A nanobody against an HTH-type transcriptional regulator

The surface our nanobody covers is a patch of helices and loops on an HTH-type transcriptional regulator from Eubacteriales, with hydrophobic side chains, charged neighbours and exposed backbone. All the structures and outcomes here are computed, and none is measured at the bench.

The target sequence: MNNLKELRTERNLKQKDVALKVGITTSYYGMIESGTRVPSLAIAIKLSKCFGVSIEKIFLNTNTTRCCLKERS

The starting nanobody: QVQLVESGGGLVQAGGSLRLSCTASGRTEDIFEMAWFRQAPGKERDRVSAILIFSGSTWYHDSVKGRFTISRDNAKNTVYLQMNSLKPEDTAVYYCAALVLGSRTREGDYAYWGQGTQVTVSS

Numbering is sequential along each chain, not by an antibody scheme. Initially, CDR1 and CDR2 cover the target from Ile55 to Asn61, CDR3 follows Gly35 to Leu41, and the framework meets the tail around Cys67. Substitutions are always in the nanobody, and the residues they touch are the target's. Each variant is built on and compared with the current lead, at first the starting design.

Variant 1. We begin with tryptophan in place of Phe32, glutamine in place of Ile51 and alanine in place of Tyr112. In CDR1, Phe32 rests against the target's Ile55 and Phe59; Ile51 grazes Leu60, and Tyr112 has no steady partner. The variant badly underperforms in silico, with no reliable pose. Tryptophan may be too bulky, or the other changes may unsettle the nanobody's fold.

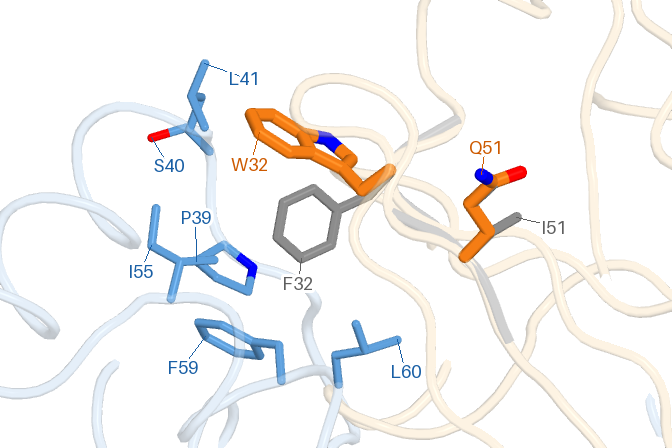
Trp32 and Gln51 laid onto the earlier pose near target Ile55, Phe59 and Leu60, with old side chains gray, new ones orange and target residues blue. The close-ups each come from a single predicted structure, whose polar contacts are dashed; only those that persist from model to model count as bonds in the text.

Variant 2. In CDR2, take histidine in place of Leu52, which lies against Glu56 and Leu60, and glutamate in place of Ser57, which hydrogen-bonds to Glu56. This pair underperforms by a wide margin in silico. No convincing complex emerges, plausibly because a hydrophobic contact is weakened and an acid faces an acid.

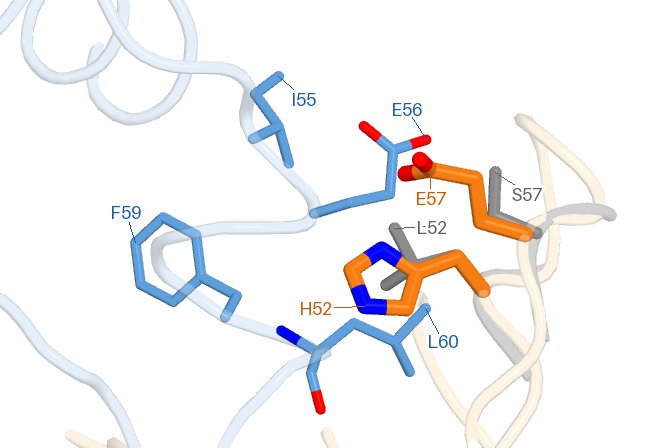
His52 and Glu57 on the earlier pose, beside target Glu56 and Leu60.

Variant 3. CDR3 receives phenylalanine in place of Leu101, glycine in place of Ser103 and threonine in place of Asp109. The old residues, respectively, cover Ser40 and Leu41, bond backbone to backbone with Val38, and touch Cys67. In silico, the trio outperforms the start and becomes the current lead. Phe101 and Gly103 keep their predecessors' contacts, while Thr109 only brushes Met1. The nanobody's Phe32 gains Val38 and its Gly102 gains a backbone bond to Pro39, though its Glu44 loses a salt bridge to Arg66. A closer-seated loop may explain the gain.

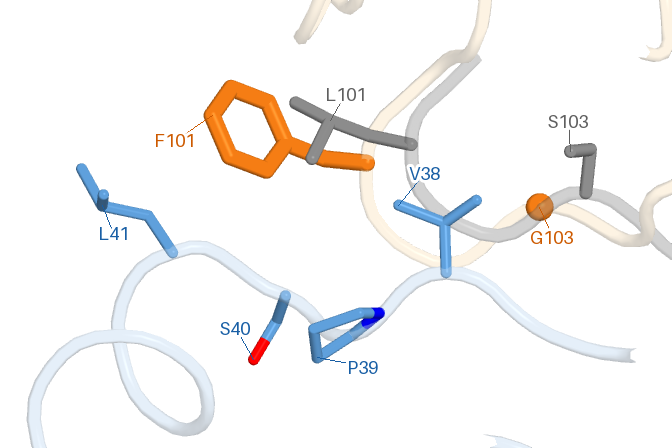
Phe101 and Gly103 along target Val38 to Leu41.

Variant 4. Next come leucine in place of Phe32, histidine in place of Ser57 and leucine in place of Gly103. These positions hold the Val38–Ile55–Phe59 cluster, Glu56 and the Val38 backbone, respectively. The combination heavily underperforms in silico and finds no dependable pose. Leucine may underfill the cluster, or the two enlarged residues may crowd the target.

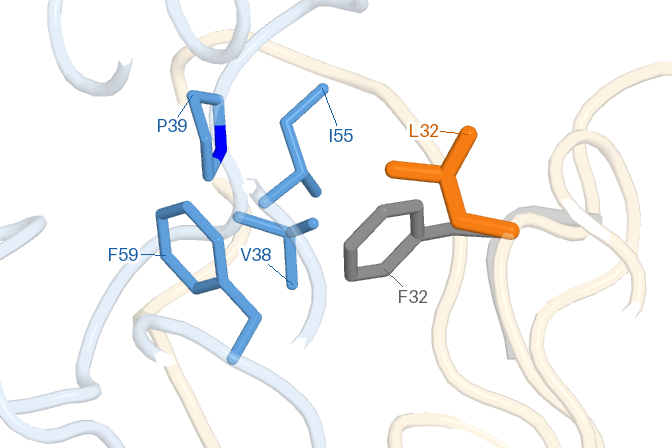
Leu32 on the earlier pose, near target Val38, Ile55 and Phe59.

Variant 5. Now consider threonine in place of Phe32, on that same cluster, with lysine in place of Gly103, on the Val38 backbone. The result underperforms in silico. The nanobody sits differently: Thr32 skims Glu56 and Thr62, and Lys103 has no lasting contact. Losing both anchors probably allows the shift.

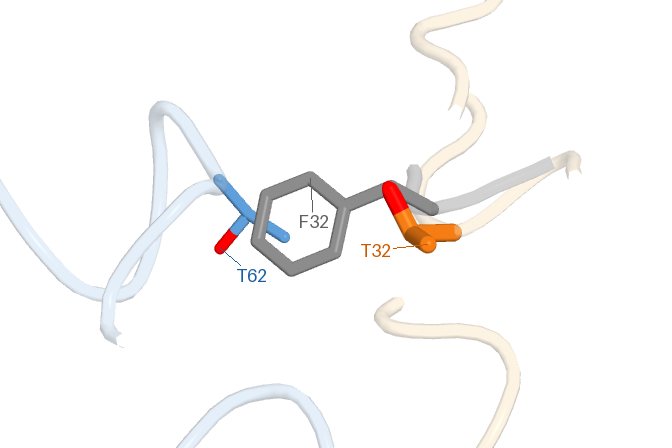
Thr32 near target Thr62, with the old binder laid onto the new pose.

Variant 6. CDR2 takes tyrosine in place of Phe54, threonine in place of Ser55 and aspartate in place of Thr58. Phe54 covers the target's Leu41 and Ile55, Ser55 hydrogen-bonds to Glu56, and Thr58 grazes Leu60 and Asn61. Together they underperform in silico. Asp58 stays peripheral, but Tyr54 loses Ile55 and Thr55 loses the hydrogen bond, which likely outweighs a new contact from the nanobody's Glu107 to Leu69.

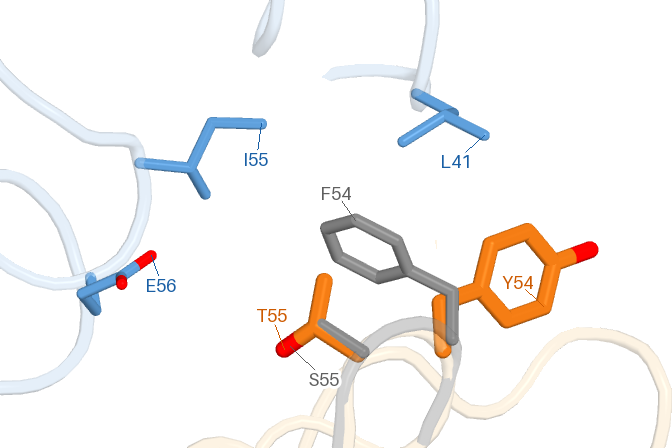
Tyr54 and Thr55 by target Leu41, Ile55 and Glu56.

Variant 7. Here we have aspartate in place of Phe32, aspartate in place of Glu33 and phenylalanine in place of Ala50. Phe32 fills the hydrophobic cluster, Glu33 leans on Leu60, and Ala50 just reaches Leu60. In silico this greatly underperforms, leaving the pose uncertain. Burying a charge among hydrophobic residues is one likely cost.

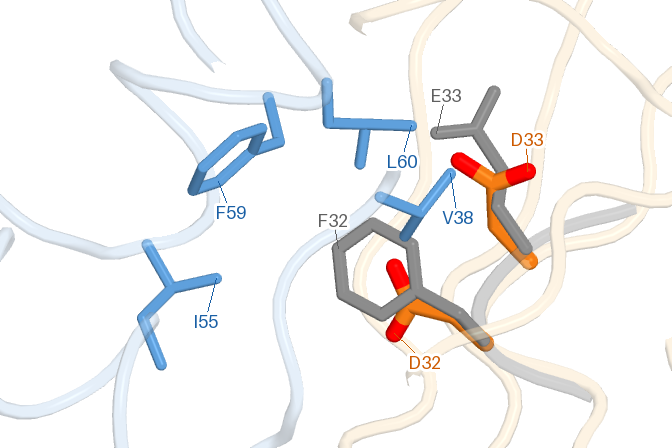
Asp32 and Asp33 on the earlier pose, facing target Ile55, Phe59 and Leu60.

Variant 8. With asparagine in place of Ser57 and tyrosine in place of Thr58, we alter a hydrogen bond to Glu56 and light contacts with Leu60 and Asn61. The variant underperforms sharply in silico, without a trustworthy pose. Position 57 may need to be small, although it never changes alone.

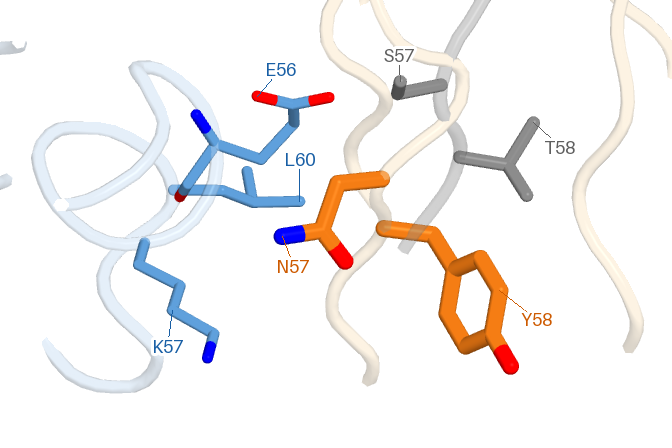
Asn57 and Tyr58 near target Glu56, Lys57 and Leu60.

Variant 9. Try arginine in place of Phe32, leucine in place of Phe54 and valine in place of Leu99. Between them, the originals cover the target's Met1, Val38, Leu41, Ile55 and Phe59. Against the current lead, this severely underperforms in silico. No pose is credible, perhaps because three hydrophobic contacts are weakened at once.

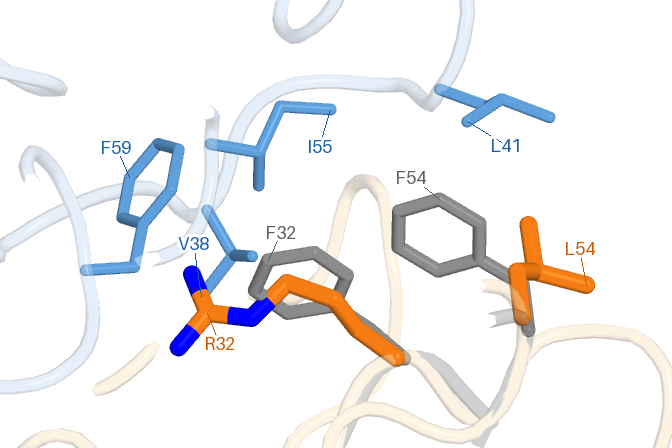
Arg32 and Leu54 by target Val38, Leu41, Ile55 and Phe59.

Variant 10. Arginine in place of Leu52, which touches Glu56 and Leu60, accompanies phenylalanine in place of Leu99, which touches Met1 and Val38. The pair underperforms drastically in silico, with no settled pose. Arginine could in principle pair with Glu56, but both sites may favor leucine's size and shape.

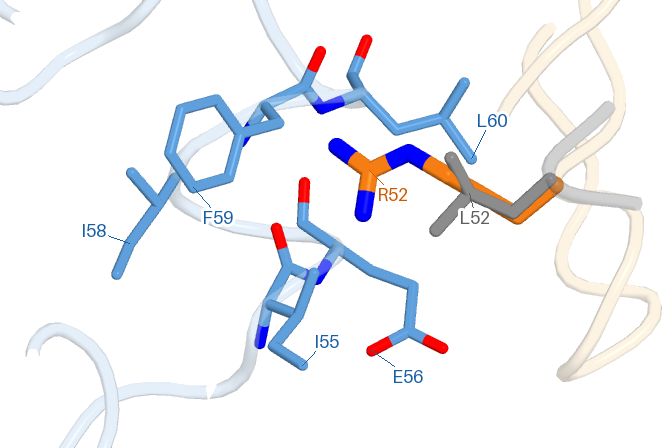
Arg52 on the earlier pose, near target Glu56 and Leu60.

Variant 11. In CDR3 we put leucine in place of Thr105, which hydrogen-bonds to the backbone of Gly35 and Thr36, and phenylalanine in place of Tyr110, which touches Met1. In silico, the variant underperforms. Leu105 keeps a main-chain bond to Thr36 and reaches Val38, but lacks threonine's hydroxyl, and Phe110 lets go of Met1. Either loss could matter.

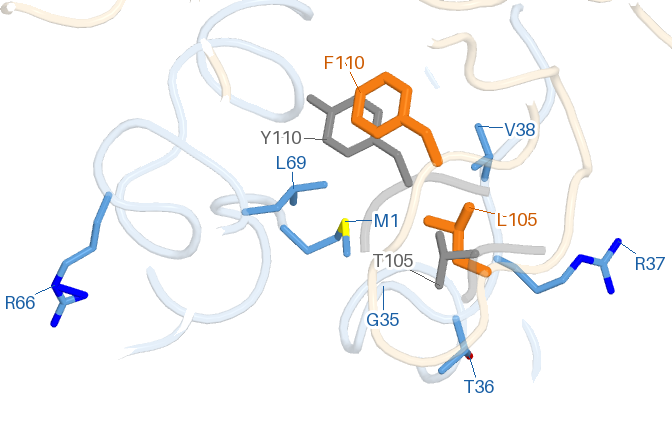
Leu105 and Phe110 near target Met1 and Gly35 to Val38.

Variant 12. Consider serine in place of Gly102, whose backbone bonds to Arg37, Val38 and Pro39, and proline in place of Arg104, which lies against Arg37. This outperforms the current lead in silico and replaces it. Ser102 keeps those bonds, Pro104 only skims the target, and the nanobody's Tyr110 leaves Met1. Removing repulsion between two arginines probably helps, as may a stiffer loop.

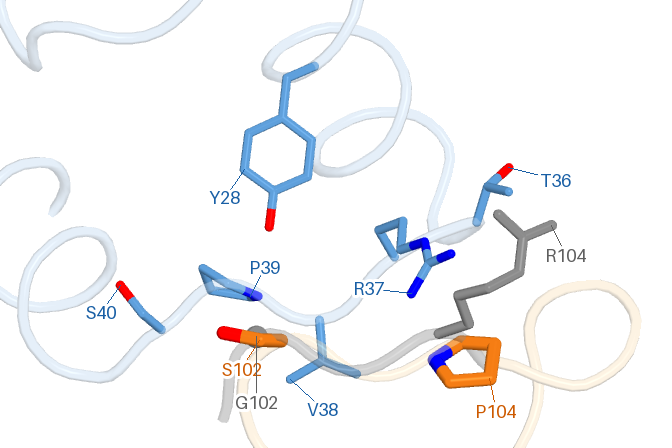
Ser102 and Pro104 along target Thr36 to Pro39.

Variant 13. We combine leucine in place of Val100, isoleucine in place of Ser102 and aspartate in place of Thr105. Val100 grazes Val38, while the other two hydrogen-bond along Gly35 to Pro39. The set strongly underperforms in silico and has no clear pose. Isoleucine may crowd the backbone pairing, and aspartate cannot donate threonine's hydrogen bonds.

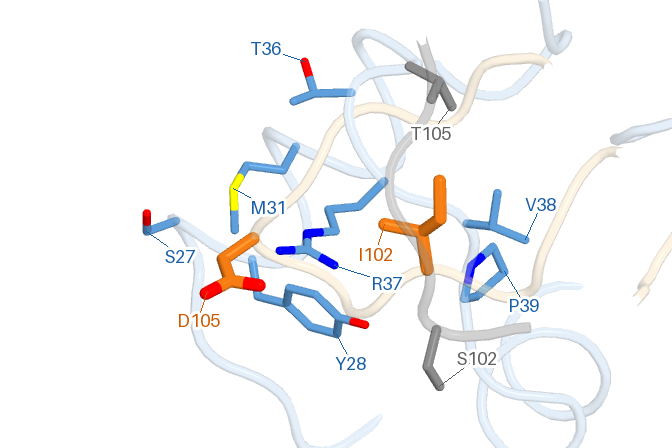
Ile102 and Asp105 on the earlier pose, along target Thr36 to Pro39.

Variant 14. Alanine in place of Phe101, which covers Ser40 and Leu41, comes with leucine in place of Ser102, which pairs with the Val38 and Pro39 backbone. By a large margin, they underperform in silico. The pose is unresolved, suggesting too little bulk at 101, too much at 102, or both.

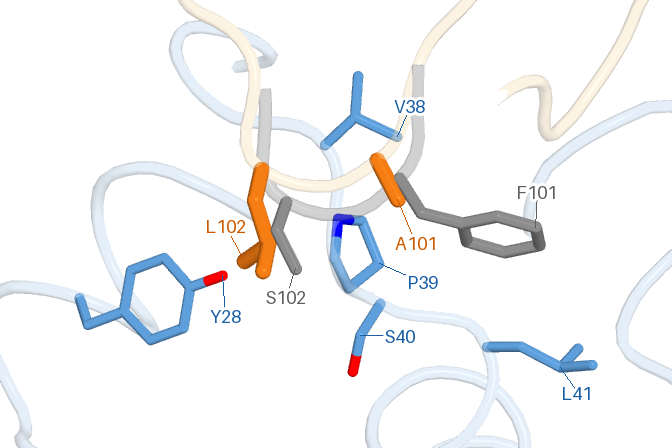
Ala101 and Leu102 beside target Val38 to Leu41.

Variant 15. Take glutamine in place of Glu33, which leans on Leu60, and leucine in place of Val100, which grazes Val38. The pair outperforms in silico and becomes the current lead. Gln33 hydrogen-bonds to the Phe59 backbone, the nanobody's Ala50 settles against Leu60, and Leu100 remains marginal. An amide can donate a bond where a carboxylate cannot, a plausible but untested explanation. Leu100 alone probably does not account for variant 13.

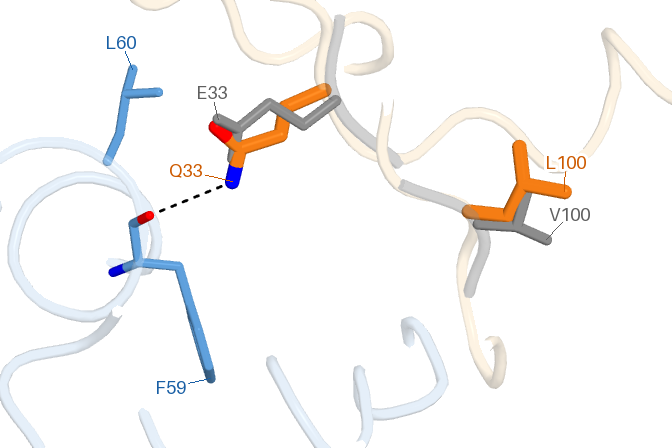
The variant carrying Gln33 and Leu100, at target Phe59 and Leu60.

Variant 16. We introduce asparagine in place of Thr58, lightly touching Leu60 and Asn61, and isoleucine in place of Thr109, now against Cys68. This underperforms the current lead in silico. Asn58 brushes only Leu60 and Ile109 moves to Cys67, small shifts that do not explain the result.

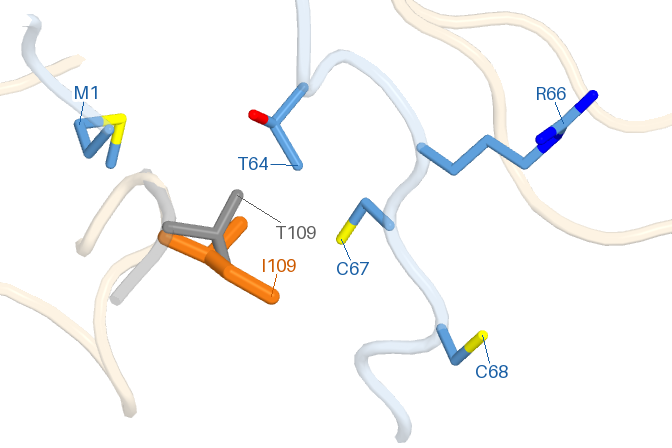
Ile109 near target Cys67 and Cys68.

The overall best is variant 15, which also carries the substitutions of variants 3 and 12. It has a confidently predicted interface and far outperforms the start in silico.

Its sequence: QVQLVESGGGLVQAGGSLRLSCTASGRTEDIFQMAWFRQAPGKERDRVSAILIFSGSTWYHDSVKGRFTISRDNAKNTVYLQMNSLKPEDTAVYYCAALLFSGPTREGTYAYWGQGTQVTVSS

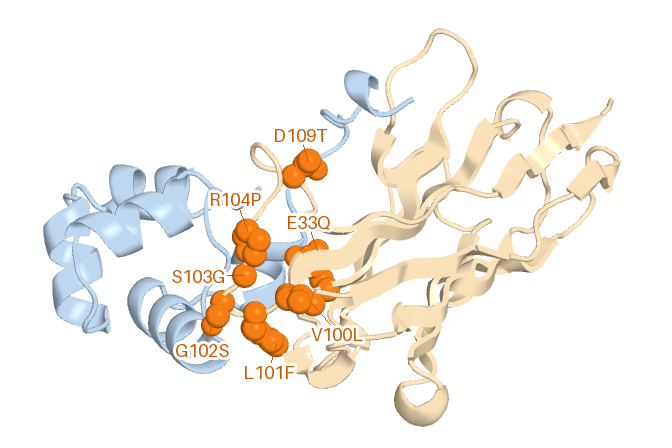
The final complex, target pale blue and nanobody pale orange, with changed side chains as orange spheres.

So what does this target want? Remembering that no substitution is tested alone, the predictions favor hydrophobic cover for its Val38, Leu41, Ile55, Phe59 and Leu60: phenylalanines at nanobody positions 32, 54 and 101, leucines at 52 and 99, and tryptophan at 59. For its exposed backbone, they favor small residues at 102 and 103, a threonine hydroxyl at 105 and a glutamine amide at 33. Small serines at 55 and 57 suit the region around Glu56. The framework's Arg45, Arg47 and Trp113 hold the target's tail, though they are never varied.

The predictions argue against replacing Phe32 or Leu52, enlarging position 57, putting bulky side chains at 102 or 103, and setting like charges opposite the target's Arg37 or Glu56.